Interviewer: The target is an N-acetyltransferase from Actinomycetes: MPTEIVDNSTESRFEILVDGRVAGFADYKLLPTKIVFTHTEVLREFEGQGLAGQLVKHALDASRDTGLKVSPLCPYVKRYIERHPDYQDLLSG

The starting antibody Fv, numbered sequentially along each chain, is: VH: QVQLVQSGAEVKKPGASVKVSCKASGYILTNAIIHWVRQAPGQGLEWMGRIFHSNGETKYAPRLQDRVTMTRDTSTSTVYMELSSLRSEDTAVYYCARIPFAEGEAYWGQGTTVTVSS VL: DVVMTQSPLSLPVTLGQPASISCKSSQSLVDIFGDADLHWFQQRPGQSPRRLIYKVSDRDSGVPDRFSGSGSGTDFTLKISRVEAEDVGVYYCMQVLEFPFTFGQGTRLEIK

Predicted complex (target, then binder):
Amino acid sequence: MPTEIVDNSTESRFEILVDGRVAGFADYKLLPTKIVFTHTEVLREFEGQGLAGQLVKHALDASRDTGLKVSPLCPYVKRYIERHPDYQDLLSG
Amino acid sequence: QVQLVQSGAEVKKPGASVKVSCKASGYILTNAIIHWVRQAPGQGLEWMGRIFHSNGETKYAPRLQDRVTMTRDTSTSTVYMELSSLRSEDTAVYYCARIPFAEGEAYWGQGTTVTVSS
Amino acid sequence: DVVMTQSPLSLPVTLGQPASISCKSSQSLVDIFGDADLHWFQQRPGQSPRRLIYKVSDRDSGVPDRFSGSGSGTDFTLKISRVEAEDVGVYYCMQVLEFPFTFGQGTRLEIK
Repeated sequence: MPTEIVDNSTESRFEILVDGRVAGFADYKLLPTKIVFTHTEVLREFEGQGLAGQLVKHALDASRDTGLKVSPLCPYVKRYIERHPDYQDLLSG
Repeated sequence: QVQLVQSGAEVKKPGASVKVSCKASGYILTNAIIHWVRQAPGQGLEWMGRIFHSNGETKYAPRLQDRVTMTRDTSTSTVYMELSSLRSEDTAVYYCARIPFAEGEAYWGQGTTVTVSS
Repeated sequence: DVVMTQSPLSLPVTLGQPASISCKSSQSLVDIFGDADLHWFQQRPGQSPRRLIYKVSDRDSGVPDRFSGSGSGTDFTLKISRVEAEDVGVYYCMQVLEFPFTFGQGTRLEIK
């Protein structure tokens, strides 16, 4: 089952696509030096497939590549970073 | 190993445009943010703007926003800065740079001299 | 725009002696998340700038420990504990709190 993760800059969110359909997203806001993750959601028909973890991993890896600091206001992203300490160097304040 | 390599020096007349390229060597710019900074002879540094290589989103310094355009080519890992309606005060060295806001390596291009003279 | 004011603009120093460069911002550089958004750069003669310090006091990899940054709010300092010949150049502070990002005027460090 092909999955693809894209940065939808028009909607200010990362999206995970399954067979070309949006299955979930991670909303963000851009500040001059930071990316602020505000909400993460996987649609109900796609739950239980580990998609949120894949999505957040991709979003954090992309954030590292940009050089932006991460502010995880979204509880899912915050918990993901707590469980994956290699991302703690990205945290804002 | 990692370098930002810029295009060569340019001599332009007032009113012309210049387009400077900045290409990554040793890595892929896929998600990078690239800044442009210029330095007039004997003067300090001036931030011109930045571009997200991934999606082309830009932010320009207000003093320049009517004349500057930043673009990118994802297939060649290259970003461009174009400055139009050149004036003599635009004579400067133009740098591209990756400047992380946290831990991470900063890279600067070698600079491109643009001379605007009649 | 946030104005960054450096002093001194010219700093002659004897080899092996300390140097101190001041940078003052027109407003606090602490953002809503508590991060202080100031960097220090060095530009050696004929070279591109090089970042020394990010987040006021965090030294980049490969930067000698004789360089240190400090400060809070609007007042920031770059110190070199023992100046070496390779430290000749111009030093810039840069605020990255808000657009447009702005630099101080530069401080030219010279060996007496």

Designer: All structures and binding outcomes here are computed predictions, not experimental measurements.

Interviewer: What does light-chain Asp37Glu do?

Designer: Asp37, in CDR-L1, only grazes target Thr33 and Lys34. The mutation is computed to be favorable and joins the parent sequence. Glu37 packs against and hydrogen-bonds to Thr33 and forms salt bridges with target Lys34 and Lys69, though light-chain Asp35 loses a hydrogen bond to target Ser92. The extra methylene probably brings the charge within reach of both lysines.

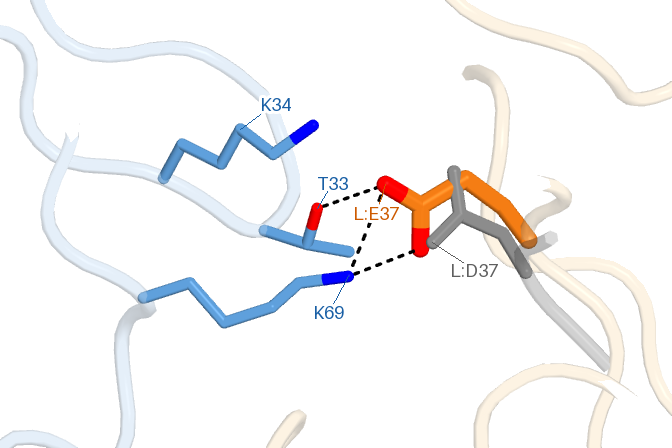
Light-chain Asp37Glu, with the old side chain gray, the new one orange, and target Thr33, Lys34 and Lys69 blue. These views use one predicted model apiece and draw its polar contacts as dashes; only those that persist from model to model count as bonds in the text.

Interviewer: And heavy-chain Arg98Pro?

Designer: This CDR-H3 arginine hydrogen-bonds to the backbone of target Arg64 and Asp65. Proline is computed to be strongly unfavorable. No reliable binding pose emerges, perhaps because proline cannot donate those bonds and also constrains the loop.

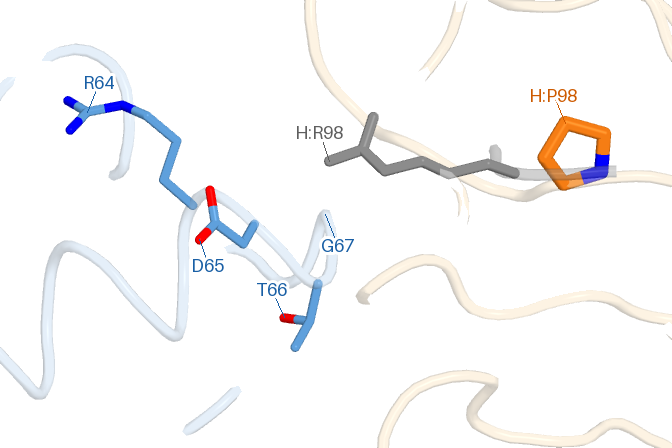
Heavy-chain Arg98Pro beside target Arg64 and Asp65.

Interviewer: What about heavy-chain Ala102Ser?

Designer: Ala102, in CDR-H3, rests against target Lys69. The change is computed to be about neutral, so alanine stays. Serine keeps that contact, probably because it is similarly small, although light-chain Asp35 loses its salt bridge to Lys69.

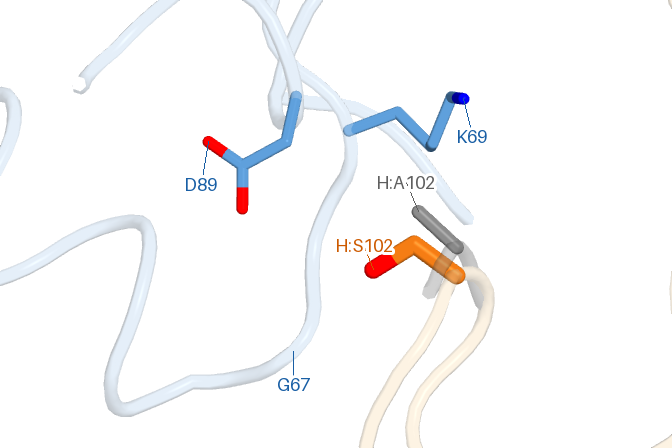
Heavy-chain Ala102Ser with target Gly67, Lys69 and Asp89.

Interviewer: How does heavy-chain Glu57Thr fare with light-chain Asp35Ser?

Designer: Glu57, in CDR-H2, hydrogen-bonds to target Ser9. Asp35, in CDR-L1, pairs with target Lys34 and Lys69 and bonds to the Gly93 backbone. Together the mutations are computed to be unfavorable. Thr57 makes no stable contact, and Ser35 only brushes the lysines. The lost salt bridges are a plausible cause, but either mutation could contribute.

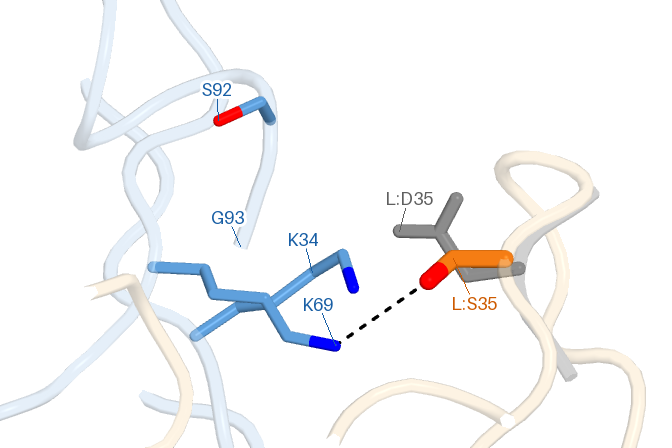
Light-chain Asp35Ser with target Lys34, Lys69 and Gly93.

Interviewer: What happens with heavy-chain Arg98Lys?

Designer: This replaces the arginine bonded to the target backbone at Arg64 and Asp65. The computed outcome is essentially unchanged, and the parent sequence keeps arginine. Lysine still bonds to Asp65, suggesting that another long, positive donor can serve.

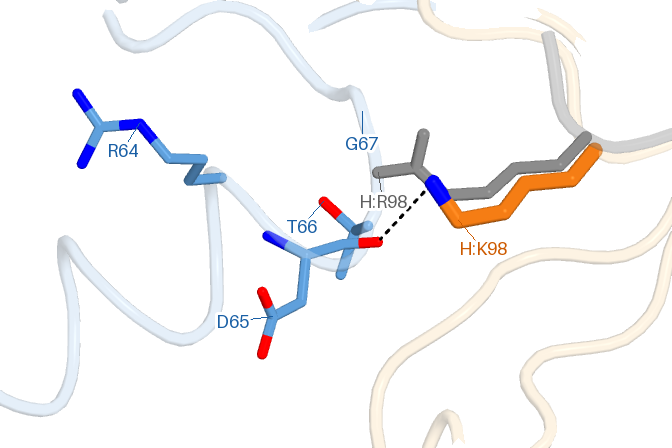
Heavy-chain Arg98Lys near target Arg64 and Asp65.

Interviewer: And heavy-chain Arg98Asp?

Designer: The same backbone bonds are at stake, and aspartate is computed to be unfavorable. It has no lasting target contact, the pose shifts, and heavy-chain Asn31 loses its packing on target Ala62 and hydrogen bond to Asp65. New contacts elsewhere apparently cannot make up for a short acid replacing a long donor.

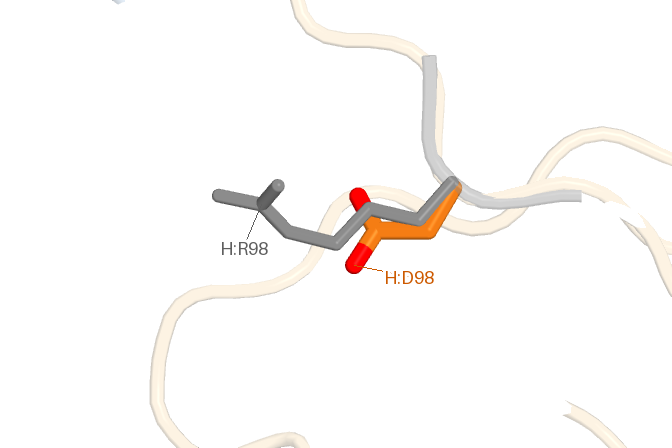
Heavy-chain Arg98Asp, with the old binder overlaid on the new pose and no target residue close enough to draw.

Interviewer: What does light-chain Phe101Leu change?

Designer: This CDR-L3 ring lies against target Pro32. The variant is computed to be unfavorable. Leucine still touches Pro32, but other contacts rearrange, and packing on target Leu31 and Leu68 is reduced. The larger, flat ring may support the surrounding interface better.

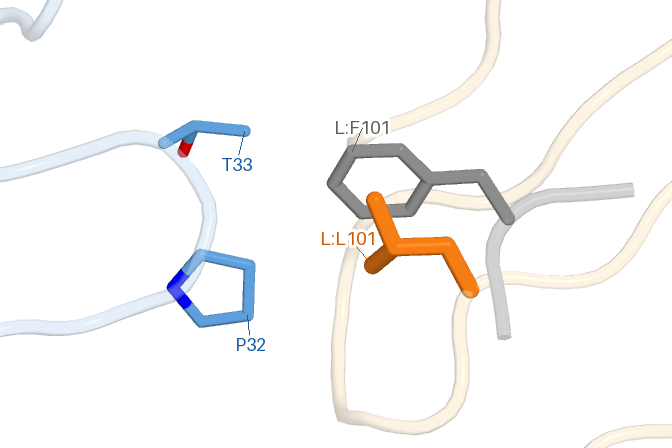
Light-chain Phe101Leu beside target Pro32 and Thr33.

Interviewer: How about light-chain Asp35Thr?

Designer: Aspartate engages target Lys34, Lys69 and the Gly93 backbone. Threonine in its place is computed to be unfavorable. It bonds to the backbone of target Ser92 but forms neither salt bridge, which suggests that negative charge matters here.

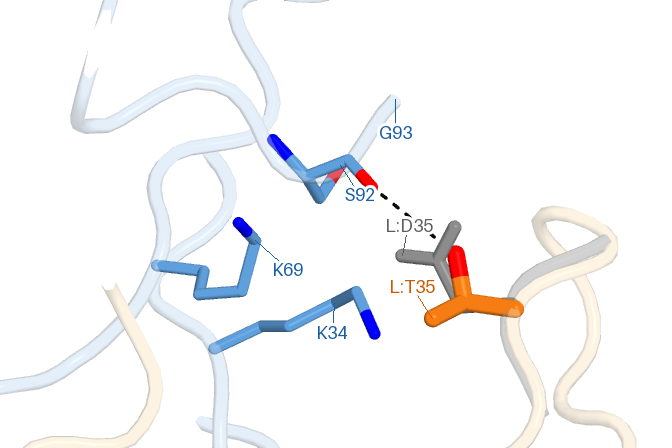
Light-chain Asp35Thr with target Lys34, Lys69, Ser92 and Gly93.

Interviewer: What comes of heavy-chain Asn55His plus Glu57Asn?

Designer: In CDR-H2, Asn55 skims target Ser9 while Glu57 hydrogen-bonds to it. The pair is computed to be strongly favorable, and both enter the parent sequence. His55 now packs against Ser9, while Asn57 hardly reaches it. The ring's fit may help, as may removing an acid near target Asp7, but neither mutation can be credited alone.

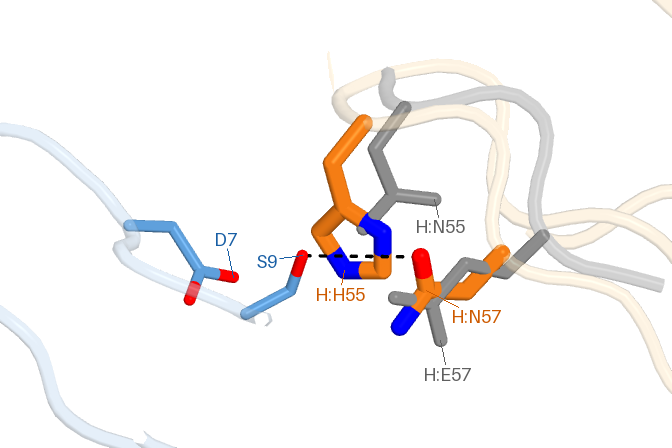
Heavy-chain Asn55His and Glu57Asn near target Asp7 and Ser9.

Interviewer: And light-chain Asp31Gln?

Designer: Asp31, in CDR-L1, forms a salt bridge with target Lys34. Replacing it is computed to be unfavorable. Glutamine hydrogen-bonds to target Thr33 and Lys34, but light-chain Phe33 loses its packing on target Lys34, Val36 and Ser71. The charge pair probably helps hold that ring in place.

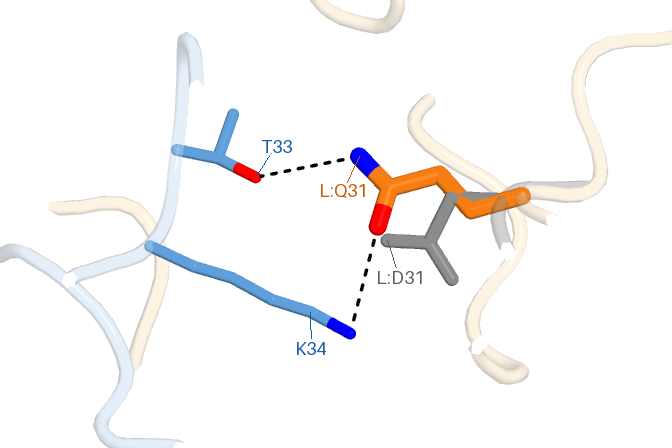
Light-chain Asp31Gln beside target Thr33 and Lys34.

Interviewer: What about heavy-chain Pro100Ser?

Designer: Pro100, in CDR-H3, makes only glancing contact with target Gly67. Serine is computed to be favorable and is carried forward. It touches Gly67 just as lightly, but heavy-chain Ala102 now reaches target Leu90, and heavy-chain Glu103 gains packing and a salt bridge with target Arg64. Heavy-chain Phe101 gives up target Leu68. Removing proline's constraint may let the loop settle differently.

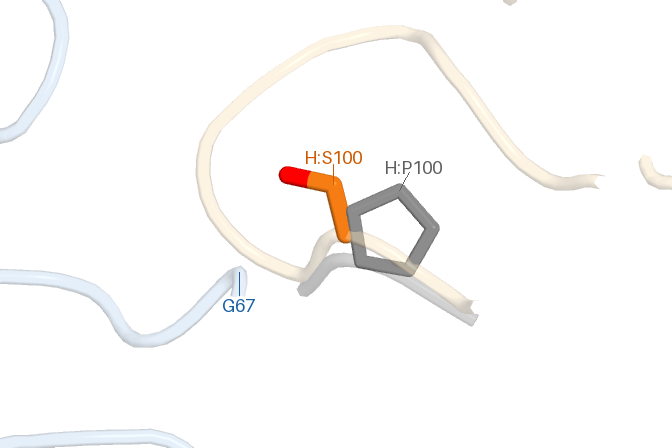
Heavy-chain Pro100Ser next to target Gly67.

Interviewer: How does heavy-chain Ala102Arg compare?

Designer: Alanine now sits against target Lys69 and Leu90 and shares a backbone hydrogen bond with Gly67. This variant is computed to be unfavorable. Arginine keeps the packing but bonds to the backbone of target Arg64 instead, and heavy-chain Glu103 loses its contacts there. The bulky cation may displace its neighbor.

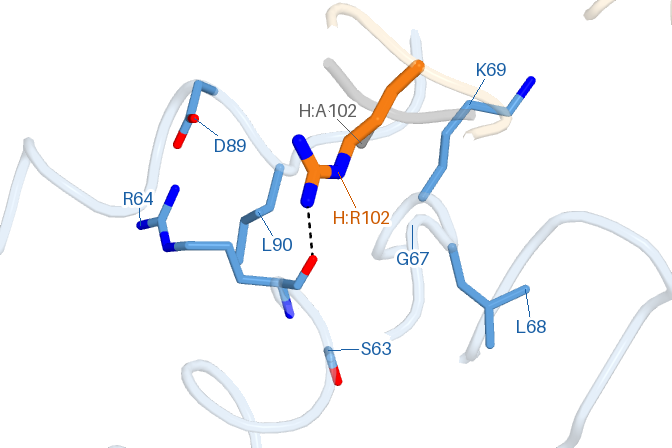
Heavy-chain Ala102Arg among target Arg64, Gly67, Lys69 and Leu90.

Interviewer: Suppose heavy-chain Phe101Glu comes with light-chain Phe99Arg?

Designer: Phe101, in CDR-H3, contacts target Thr33 and Lys69 and bonds backbone to backbone with Gly67. Phe99, in CDR-L3, covers target Pro32. The combination is computed to be strongly unfavorable, and the antibody cannot be placed with confidence. Putting charges at two packing sites is probably costly, though this variant cannot separate their effects.

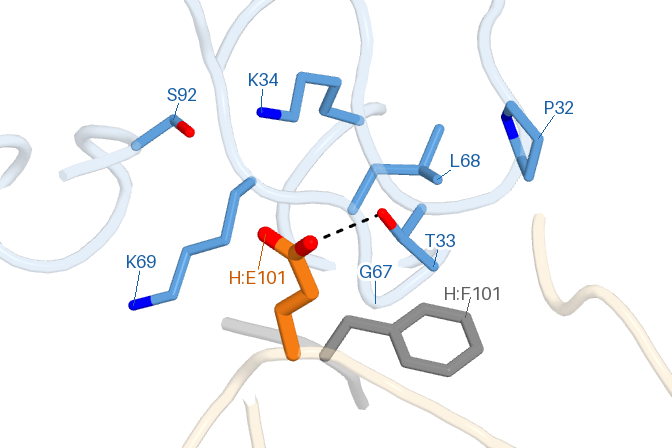
Heavy-chain Phe101Glu with target Thr33, Gly67 and Lys69.

Interviewer: And heavy-chain Asn57Thr with light-chain Lys55Ile?

Designer: Asn57 lightly touches target Ser9, and Lys55, in CDR-L2, grazes target Lys69. These mutations are jointly computed to be unfavorable. Both new residues remain marginal, yet CDR-H3 loses some packing on target Arg64, Lys69 and Leu90. The contacts at the mutated sites do not explain why.

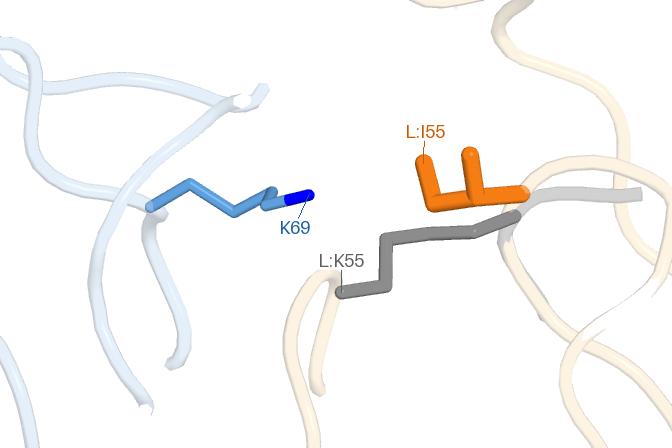
Light-chain Lys55Ile near target Lys69.

Interviewer: What does heavy-chain Ser100Tyr do?

Designer: Serine scarcely meets target Gly67. The switch to tyrosine is computed to be unfavorable. The ring packs against Gly67, but its CDR-H3 neighbors lose packing on target Arg64, Lys69 and Leu90 while regaining Leu68. Like proline, it may keep the loop from the arrangement serine allows.

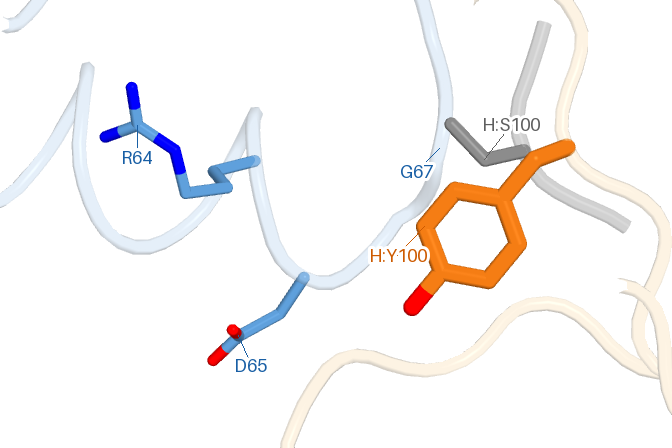
Heavy-chain Ser100Tyr with target Arg64, Asp65 and Gly67.

Interviewer: What about light-chain Phe99Arg alone?

Designer: The phenylalanine rests on target Pro32, and this single mutation is computed to be strongly unfavorable. Arginine still contacts Pro32, while heavy-chain Phe101 loses target Lys69. A flexible, charged chain is probably a poor substitute for an aromatic face against proline.

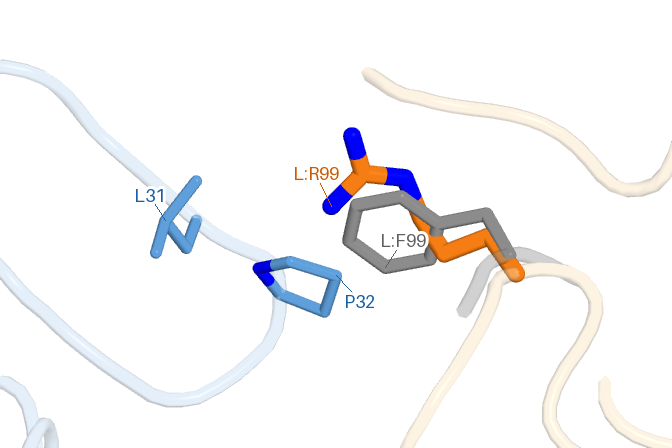
Light-chain Phe99Arg beside target Leu31 and Pro32.

Interviewer: And heavy-chain Phe101Glu with light-chain Glu98Trp?

Designer: Phe101 engages target Thr33, Gly67 and Lys69, whereas Glu98, in CDR-L3, just brushes target Pro32. The pairing is computed to be strongly unfavorable, leaving no dependable pose. Both variants containing Phe101Glu behave this way, which casts suspicion on it, but it never appears alone.

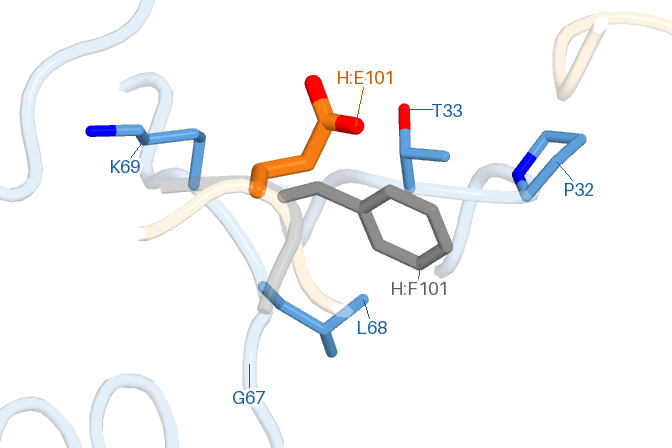
Heavy-chain Phe101Glu near target Pro32, Thr33, Gly67 and Lys69.

Interviewer: Which sequence ranks highest overall?

Designer: The one carrying light-chain Asp37Glu and heavy-chain Asn55His, Glu57Asn and Pro100Ser. It is computed to be far more favorable than the start, with a confidently predicted interface: VH: QVQLVQSGAEVKKPGASVKVSCKASGYILTNAIIHWVRQAPGQGLEWMGRIFHSHGNTKYAPRLQDRVTMTRDTSTSTVYMELSSLRSEDTAVYYCARISFAEGEAYWGQGTTVTVSS VL: DVVMTQSPLSLPVTLGQPASISCKSSQSLVDIFGDAELHWFQQRPGQSPRRLIYKVSDRDSGVPDRFSGSGSGTDFTLKISRVEAEDVGVYYCMQVLEFPFTFGQGTRLEIK

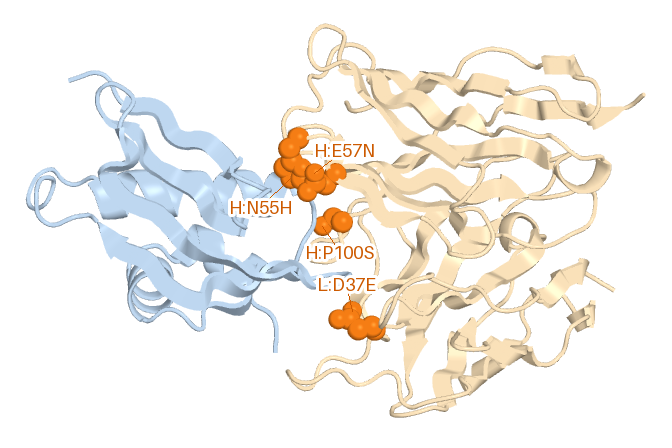
The whole final complex, with the target pale blue, the binder pale orange and side chains that differ from the start as orange spheres.

Interviewer: So what does this target want from a binder?

Designer: In the light chain, the predictions favor acids facing target Lys34 and Lys69: aspartates at 31 and 35, and the longer glutamate at 37. They also favor aromatic rings at light-chain 99 and 101 against target Pro32, with light-chain Phe33 packed around target Leu31 and Val36.

In the heavy chain, Asn31, Ile33 and Phe52 supply modelled contacts around target Asp65 and Leu68. The predictions prefer a long, positive donor at 98 for the target backbone, small residues at 100 and 102 flanking Phe101, and His55 together with Asn57 near target Ser9.

They argue against neutralizing those light-chain acids, swapping interface rings for charges, placing proline or aspartate at heavy-chain 98, and crowding CDR-H3. A new contact is worth judging by what its neighbors lose.